Interviewer: The target is a bacterial SIR2-like domain-containing protein.

Target sequence: MEIKGEHLLFLLGAGASVDAGIPISNQMVNNIEDLIVKHDDWKPYKDLYFYLKSSINYSDGILGKFNELFNVERLLIVITEIEKRESNIMYPFIGTWNIRLLDLAGNNFENIKKFHKLIRKQLNEWVGLRSYDDANYFQSFSSLSTDVGNLMKVFTLNYDMCFENIVGKDKTIELGFTKETNEWHQSNFENIEGKHYNLYKLHGSIDWYLSEEKLHKSQKIESEPELIFGIQHKMTSVDPYFYYSSVLRNSCFNEAKIIVVIGYSYADDYVNVILSQALNSRTELRIINVAPLFGRNEKTERDFIMKRLNLKSENQLINIDNKAKDFMTNIMNKEFFENNIGEPEGVPFE

Starting binder sequence: HEDLIEFFDDFQEEFLKELEEEMEEDEDDEENEDVENWFKRMFKDMRFLIENDDDDDDDDIEFVKFFLDRFKDAFENYFGFNGSEFFELFRFL

Modelled complex:
Amino acid sequence: MEIKGEHLLFLLGAGASVDAGIPISNQMVNNIEDLIVKHDDWKPYKDLYFYLKSSINYSDGILGKFNELFNVERLLIVITEIEKRESNIMYPFIGTWNIRLLDLAGNNFENIKKFHKLIRKQLNEWVGLRSYDDANYFQSFSSLSTDVGNLMKVFTLNYDMCFENIVGKDKTIELGFTKETNEWHQSNFENIEGKHYNLYKLHGSIDWYLSEEKLHKSQKIESEPELIFGIQHKMTSVDPYFYYSSVLRNSCFNEAKIIVVIGYSYADDYVNVILSQALNSRTELRIINVAPLFGRNEKTERDFIMKRLNLKSENQLINIDNKAKDFMTNIMNKEFFENNIGEPEGVPFE
Amino acid sequence: HEDLIEFFDDFQEEFLKELEEEMEEDEDDEENEDVENWFKRMFKDMRFLIENDDDDDDDDIEFVKFFLDRFKDAFENYFGFNGSEFFELFRFL
């Protein structure tokens, strides 16, 4: 069977960009904790950081979410909500602010604002690569586009620009931003002529910003990028997440034959629900999971993924024990995907 | 100072021992392991904070008391337990 572009759905997680030099979530946490010990600019925020981290972990325990892990995104969500304190309609009724938070936050919560800016600056330094030479393995998507010949959809949970900077050198990638205004408009995805990839950044990007409640793309990495997190899902007229989720769902239920998941931790519940529902309703649909096992038992990884996606059939999940760089460079091509399509059994003579 | 670290290590050992005894009565092995790991992660963070704090004394103790109150609250929330003798482990603060 010859594969078409609509038959492939790519989902990129943090592991897809590790070989390009972008740290994954637990590495970012470890780096912050090293900075808090060693760096004079970070040392004043040690107590605030651990107050916030312990509070997030405490909330997890109270809610029975004992397997949830702390990460920088969750820290940023909490800091953002603390900064919005006066704009929250509940502010007059939150008179039980923890006295420790008030002490750590300083006058007019200036320590919260300064710490937030420090973290955002550090995030930009980790994710905004000075050189994309180490990301060149993404070029395999350009070769794939040439071989397949049809528009393909790439969804990413990453904030980096590895895909668009490498693949965009010789392929046309639709991100939703009008060239003249740099404004995001859903209608930019309607014309597929001459386009090789649609790239749907589910969690925002380091080059995005809001201006007058409209989402824009910058020519430069922003010092305060617009990153889309769970709470920000409630953004209104310029919220790309709502549209991107509908496209993901439509592709999973109606178009894809193979969902190719590269470097994903299965930590995004909204994505997981969509994947689960589609795979359980479409027995021919396959998910190819690309991630290194690092010597772990494949059965253990398979059981974890099957549990996270609530899968009932083991034959829908294909595990590829490779780093993203090795998979993209050495395995990913049109023929590989054609050999992994779930086809009806049977003798064609009948 | 190092006396606080020693107290913390002793407290952690006794707390995890009590936690394990409570979990043996409950018989839900999968959830119990997740709960134990959750407590271990919080202990690790507090120990890290104490070990890497050159401020010697009273401020660290207040911070540790704050965290351990949360341990007590989380433990009581999960087990529905309010026995005063067990929570004497938290009066160390």
């Amino acid at each position: 069977m010859e594969i078409k572009g609509e038959h492939l759905l790519f989902l990129l997680g943090a592991g897809a960009s590790v070989d390009a030099g972008i740290p994954i979530s637990n590495q970012m946490v470890n780096n912050i904790e090293d900075l808090i010990v060693k760096h004079d600019d970070w040392k004043p925020y040690k107590d605030l950081y651990f107050y916030l981290k312990s509070s997030i972990n405490y909330s997890d325990g109270i809610l029975g979410k004992f397997n949830e892990l702390f990460n920088v995104e969750r820290l940023l969500i909490v800091i953002t909500e603390i900064e919005k304190r006066e704009s929250n309609i509940m502010y007059p009724f939150i008179g039980t602010w923890n006295i420790r938070l008030l002490d750590l936050a300083g006058n007019n919560f200036e320590n919260i604002k300064k710490f937030h800016k420090l973290i955002r600056k550090q995030l930009n330094e980790w994710v905004g690569l000075r050189s994309y030479d180490d990301a060149n393995y993404f070029q395999s998507f350009s070769s794939l586009s040439t071989d397949v010949g049809n528009l393909m959809k790439v969804f990413t949970l990453n904030y980096d620009m590895c895909f668009e900077n490498i693949v965009g050198k010789d392929k046309t990638i639709e991100l939703g931003f009008t060239k003249e205004t740099n404004e995001w408009h859903q209608s930019n995805f309607e014309n597929i002529e001459g386009k090789h990839y649609n790239l749907y950044k589910l969690h925002g990007s380091i080059d995005w910003y809001l201006s007058e409640e409209k989402l824009h793309k910058s020519q430069k990495i922003e010092s305060e990028p617009e990153l889309i997190f769970g709470i920000q899902h409630k953004m209104t007229s310029v919220d790309p997440y709502f549209y991107y989720s509908s496209v993901l769902r439509n592709s999973c239920f109606n178009e894809a034959k193979i969902i190719v998941v590269i470097g994903y931790s299965y930590a995004d519940d909204y994505v997981n629900v969509i994947l689960s529902q589609a795979l359980n309703s479409r027995t021919e649909l396959r998910i190819i999971n690309v991630a290194p096992l690092f010597g772990r038992n494949e059965k253990t990884e398979r059981d974890f993924i099957m549990k996270r996606l609530n899968l009932k059939s083991e034959n829908q999940l294909i595990n590829i024990d490779n780093k993203a760089k090795d998979f993209m460079t050495n395995i990913m091509n049109k023929e590989f995907f054609e050999n992994n399509i779930g086809e009806p059994e049977g003798v064609p003579f009948e | 100072h190092e006396d606080l670290i020693e107290f913390f290590d002793d407290f952690q050992e006794e707390f995890l021992k009590e936690l394990e005894e409570e979990m043996e009565e409950d018989e839900d092995d999968e959830e119990n392991e997740d709960v134990e790991n959750w407590f271990k992660r919080m202990f690790k963070d507090m120990r890290f904070l104490i070990e890497n704090d050159d401020d010697d004394d009273d401020d660290d103790i207040e911070f540790v008391k704050f965290f351990l109150d949360r341990f007590k609250d989380a433990f009581e929330n999960y087990f529905g337990f309010n026995g005063s003798e067990f929570f004497e482990l938290f009066r160390f603060l």

Designer: All the structures and binding outcomes here are computed predictions, not measurements.

Interviewer: The first step makes W38N, F67V and R70T in the binder. What happens?

Designer: Computed binding goes down sharply, so the starting design remains the baseline. In that design, Trp38 on helix 2 lies against the target's Asn57, Tyr58, Gly61 and Phe66. On helix 3, Phe67 covers target Ser54, and Arg70 hydrogen-bonds to Ser54 and Ser55. The new side chains are all smaller and probably leave that surface uncovered, but the variant has no reliable pose to confirm it.

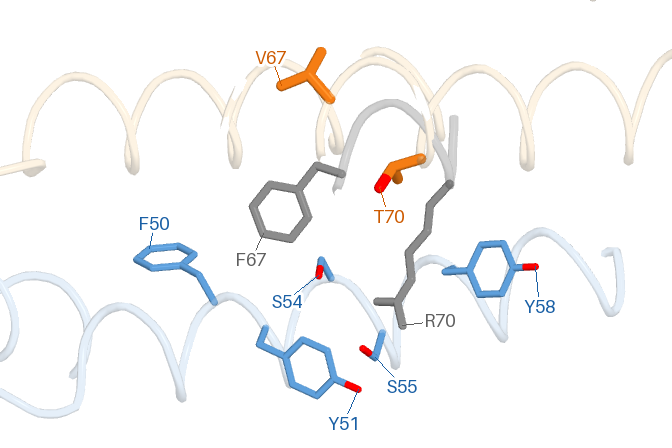
R70T and F67V overlaid on the baseline pose near target Tyr51, Ser54, Ser55 and Tyr58, with old side chains gray, new ones orange and target residues blue. These views use one predicted model apiece and draw its polar contacts as dashes; only those that persist from model to model count as bonds in the text.

Interviewer: What about L49Y, D59L and D73E?

Designer: They are expected to help, and they enter the baseline. Leu49 on helix 2 rests on target Lys46 and Phe50. Tyrosine keeps those contacts and adds hydrogen bonds involving Lys46 and Asp47, plausibly a good match for a patch that is part aromatic and part charged. Glu73 preserves the bond to target Tyr58, and loop residue Leu59 makes no lasting contact. Binder Asp60 also gains a salt bridge to target Arg100. Tyr49 is the likeliest contributor, though it is not isolated.

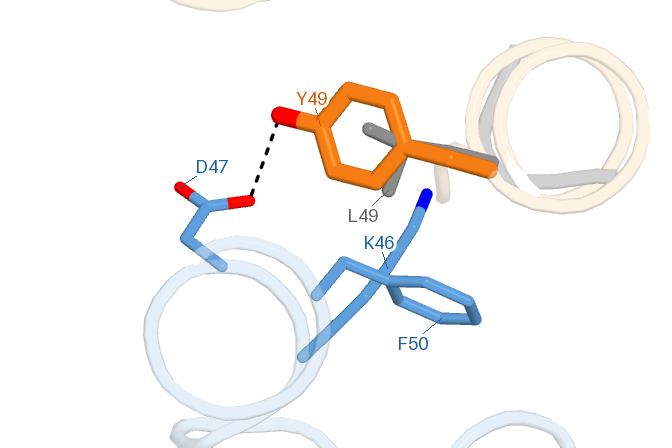
L49Y beside target Lys46, Asp47 and Phe50.

Interviewer: Next come D45H, F67Y and R70K.

Designer: This set underperforms in silico and is dropped. Asp45 on helix 2 has a salt bridge to target Lys53 and a hydrogen bond to Asn57; histidine gives up both and simply rests on Phe50 and Lys53. Lys70 still touches target Tyr58 but loses arginine's bond to Ser55, while Tyr67 sits on Ser54 as before. The missing polar contacts may explain the decline.

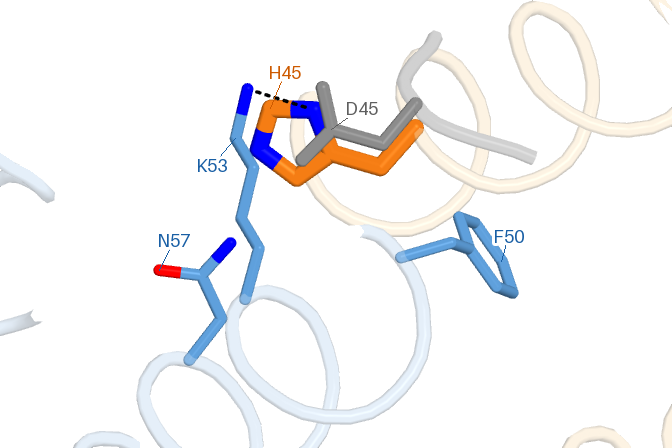
D45H beside target Phe50, Lys53 and Asn57.

Interviewer: How do V35L, R41F, D45E and Y49Q fare?

Designer: They are strongly disfavored by the calculation, and no dependable pose emerges. All lie on helix 2. In the baseline, Val35 touches target Phe66, and Arg41 hydrogen-bonds to that residue's backbone while leaning on Leu69. Phenylalanine cannot donate that bond, and glutamine at 49 lacks the ring that covers target Phe50. Either could matter, as could the longer side chains at 35 and 45.

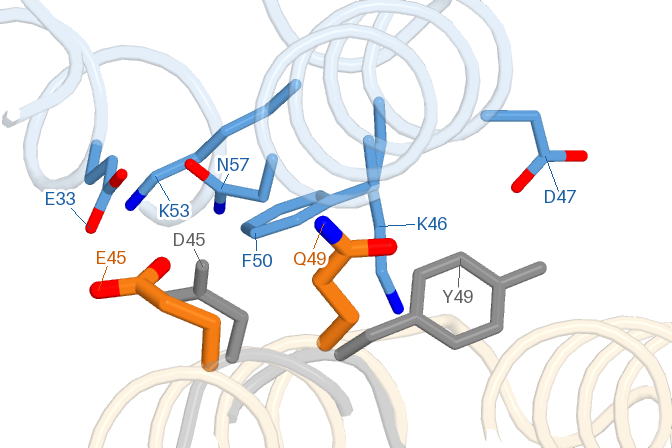
Y49Q and D45E overlaid on the baseline pose near target Lys46, Asp47, Phe50 and Lys53.

Interviewer: And Y49G with E73V?

Designer: That pair is expected to hurt badly, and the binder's placement becomes uncertain. Glycine removes the side chain that spans target Lys46, Asp47 and Phe50, and it tends to destabilize helices. Valine at 73, on helix 3, cannot reproduce glutamate's hydrogen bond to target Tyr58.

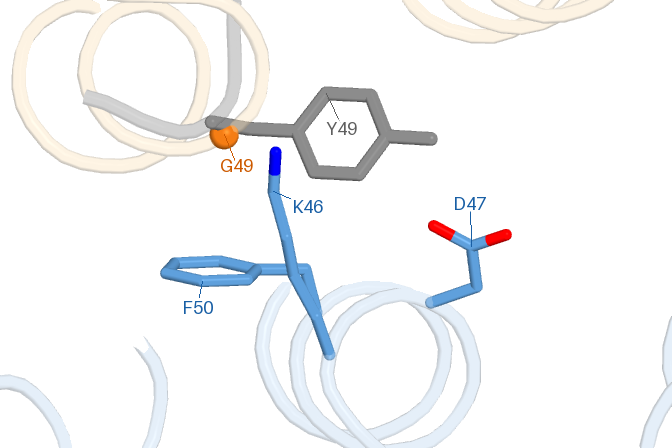
Y49G overlaid on the baseline pose near target Lys46, Asp47 and Phe50.

Interviewer: Suppose the replacements are W38N, R41A and F48L.

Designer: Computed binding falls steeply, with no trustworthy pose. Phe48 normally lies across target Glu33, Val37 and Phe50, while Trp38 and Arg41 engage the region around target Phe66. Shrinking them all probably strips too much from the binding face of helix 2.

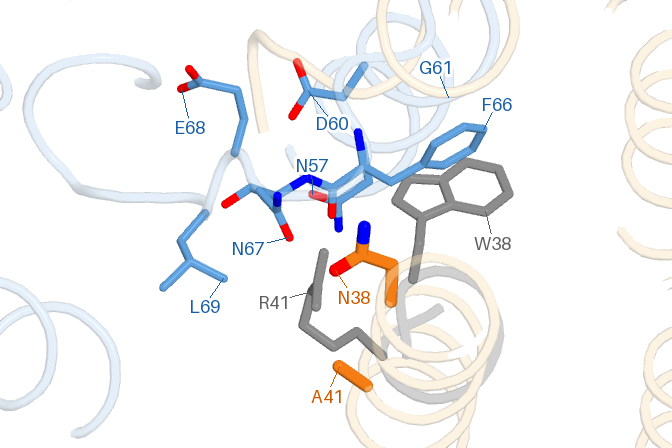
W38N and R41A overlaid on the baseline pose near target Asn57, Gly61, Phe66 and Leu69.

Interviewer: What do W38Y and F63M do?

Designer: They outperform the baseline in silico and are carried forward. Tyr38 keeps tryptophan's packing and its bond to the target's Asn57 backbone, and adds one to the Gly61 backbone. Glycine leaves the main chain exposed, which may suit a flat ring with a polar group. On helix 3, Phe63 touches target Phe50 and Tyr51, whereas flexible methionine also reaches Asp47 and Arg100. Either replacement could supply the gain.

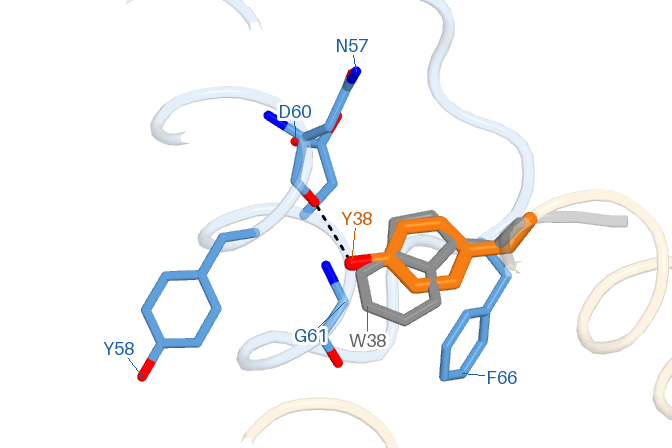
W38Y beside target Asn57, Gly61 and Phe66.

Interviewer: Now take R41L, F66D and A74H.

Designer: The combination is computed to be unfavorable. His74 on helix 3 does settle against target Tyr58, Gly61 and Ile62, where alanine has little contact. But Leu41 loses arginine's hold on the target loop, and aspartate at binder position 66 only grazes the Tyr51 that phenylalanine covers. Binder Asp53 also loses its salt bridge to target Lys46. The losses apparently outweigh the added packing.

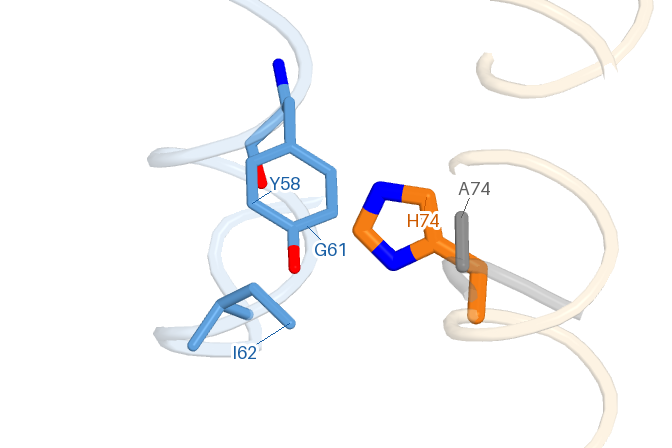
A74H beside target Tyr58, Gly61 and Ile62.

Interviewer: Where do R41V and N77Q lead?

Designer: Computed binding goes down. Val41 only brushes target Asn57 and no longer reaches Phe66 or Leu69. On helix 3, Gln77 still touches target Ile62 but lacks asparagine's hydrogen bond to its backbone. Both replacements give up a bond to the target's main chain, which suggests that length and geometry matter here.

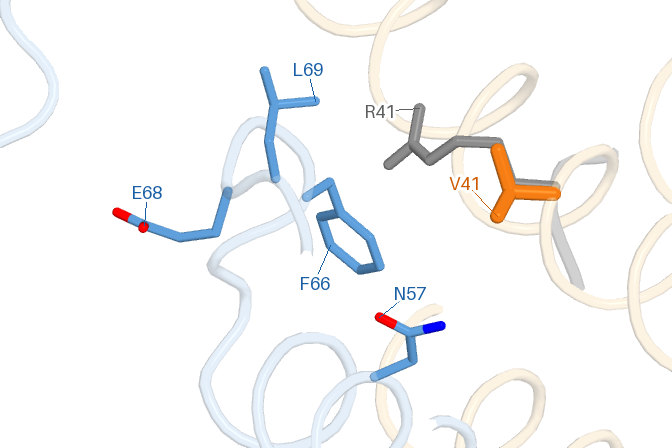
R41V with target Asn57, Phe66 and Leu69.

Interviewer: Consider D34S, R41F, D45Q and M63Y.

Designer: Together they underperform by a wide margin and yield no convincing pose. In the baseline, Asp34 on helix 2 hydrogen-bonds to target Asn67, and serine may be too short for that. Gln45 has no charge to pair with target Lys53, Phe41 cannot make arginine's bond, and Tyr63 puts a rigid ring in methionine's place. The causes cannot be separated.

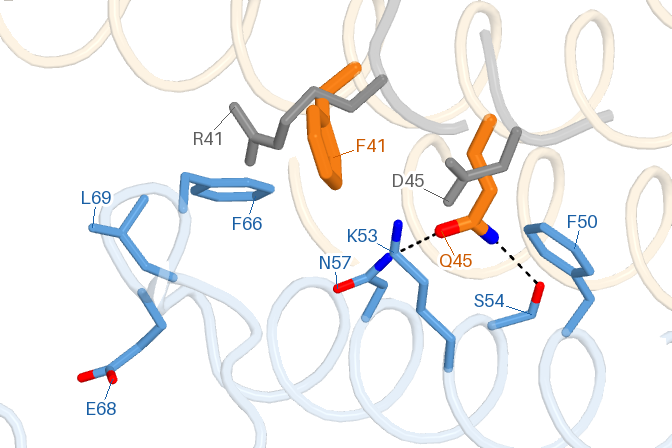
D45Q and R41F with target Lys53, Asn57, Phe66 and Leu69.

Interviewer: What of V35P, R41F and E73I?

Designer: The calculation heavily disfavors them, and the binding mode is unresolved. Proline probably distorts helix 2 where Val35 meets target Phe66. The other replacements put nonpolar side chains where the baseline hydrogen-bonds to the target's Phe66 backbone and Tyr58.

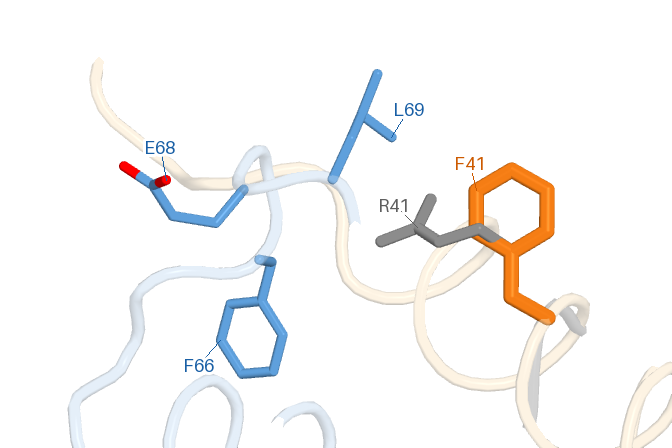
R41F with target Phe66, Glu68 and Leu69.

Interviewer: How about L16M and D34E?

Designer: Computed binding is essentially unchanged, and the baseline stays. Position 16, on helix 1, has no persistent target contact with either side chain. Glu34 still touches target Asn67, though without the hydrogen bond, and binder Asp60 loses its salt bridge to Arg100. Those losses seem to cost little.

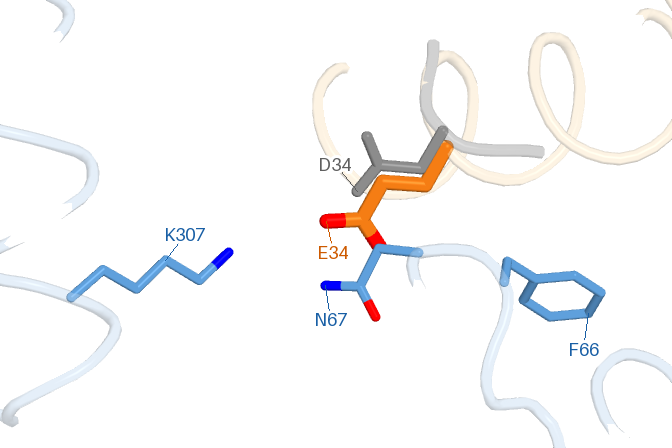
D34E with target Phe66, Asn67 and Lys307.

Interviewer: Then Y49N, F66Y and N77M?

Designer: They are computed to be highly unfavorable. Asn49 bonds to target Lys46 and touches Phe50 but loses Asp47, and the binder's Asp53 and Asp57 now sit near that like charge. Met77 forfeits the bond to the target's Ile62 backbone. Tyr66 gains contacts with target Ser55 and Arg100, apparently too little to compensate. Glutamine, glycine and asparagine at 49 all accompany large drops, so bulky packing there probably matters.

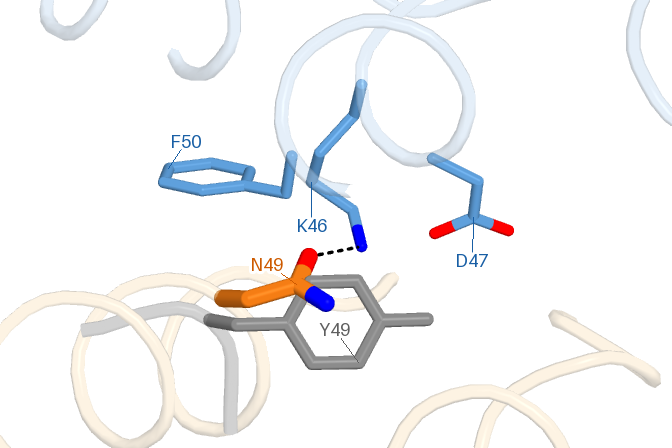
Y49N beside target Lys46, Asp47 and Phe50.

Interviewer: What happens with D34E and Y78D?

Designer: The pair is expected to hurt. Glu34 keeps the bond to target Asn67, and Asp78 on helix 3 still touches target Phe66, so the contacts alone don't explain it. Since D34E appears harmless alongside L16M, I suspect Y78D: a small charged group is a poor substitute for a ring beside phenylalanine.

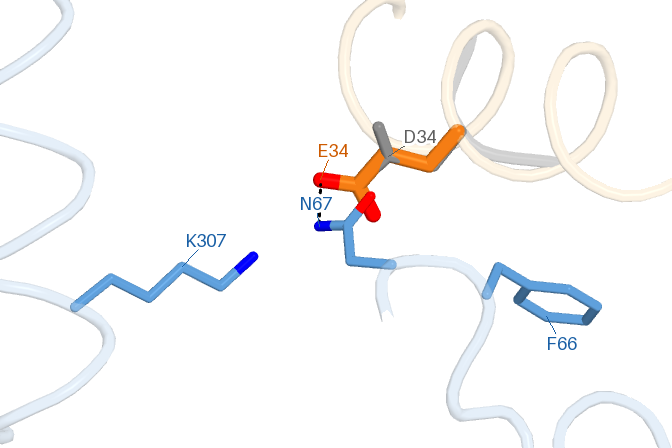
D34E with target Phe66, Asn67 and Lys307.

Interviewer: And D34E, M42Q, F66I and A74V?

Designer: Computed binding goes up, and this becomes the baseline. Glu34 holds target Asn67 and now forms a salt bridge with Lys307. Met42 on helix 2 has no stable contact, whereas glutamine hydrogen-bonds to target Asn57, as binder Asp45 lets go of it. Ile66 touches target Arg100 as well as Tyr51, and Val74 fills the space against Tyr58, Gly61 and Ile62. Binder Arg70 gains bonds to Ser54 and the Tyr51 backbone, although Tyr38 loses its bond to Gly61. The benefit belongs to the set as a whole.

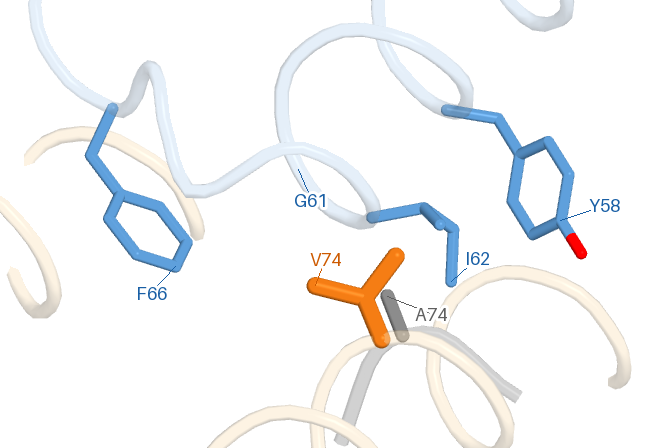
A74V beside target Tyr58, Gly61, Ile62 and Phe66.

Interviewer: What comes of E13K, D53S and E62D?

Designer: The calculation is about neutral on them, so they are not kept. Position 13 on helix 1 makes no lasting contact, and shortening Glu62 on helix 3 removes only a glancing touch on target Arg100. In the loop, Ser53 trades the salt bridge to target Lys46 for a hydrogen bond, suggesting that the charge is dispensable.

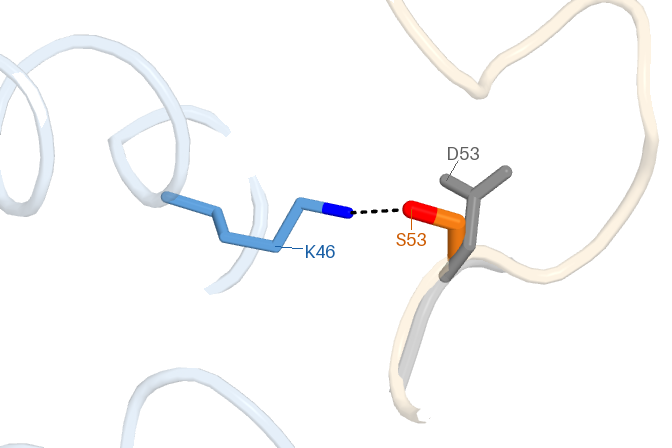
D53S beside target Lys46.

Interviewer: Which design comes out best overall?

Designer: The one carrying D34E, W38Y, M42Q, L49Y, D59L, F63M, F66I, D73E and A74V. It far outperforms the start in silico, and its interface is predicted with confidence.

Its sequence is: HEDLIEFFDDFQEEFLKELEEEMEEDEDDEENEEVENYFKRQFKDMRFYIENDDDDDDLDIEMVKIFLDRFKEVFENYFGFNGSEFFELFRFL

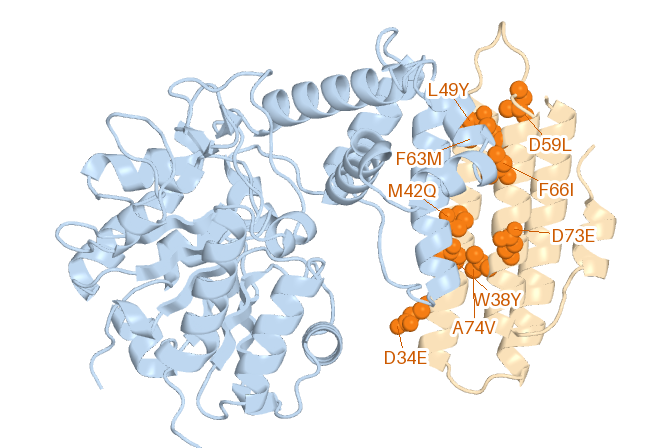
The whole final complex, with the target pale blue, the binder pale orange and side chains that differ from the start as orange spheres.

Interviewer: So what does this target want from a binder?

Designer: The predictions favor two helices that combine broad packing with well-placed hydrogen bonds. Helix 2 does best with tyrosine at 38 against target Asn57, Gly61 and Phe66, and with Phe48 and Tyr49 around target Phe50. Its polar partners are Glu34 for target Asn67 and Lys307, Arg41 for the Phe66 backbone, Gln42 for Asn57 and Asp45 for Lys53.

On helix 3, the favored design has hydrophobic Met63 and Ile66 against target Tyr51, valine at 74 beside Ile62, and a ring at 78 against Phe66. Arg70 bonds to target Ser54 and Ser55, Glu73 to Tyr58, and Asn77 to the Ile62 backbone.

Because replacements come in groups, these individual preferences are inferences. With that caution, the predictions argue against small polar residues at 38 or 49, nonpolar ones at 41 or 73, aspartate at 66 or 78, and proline or glycine within helix 2.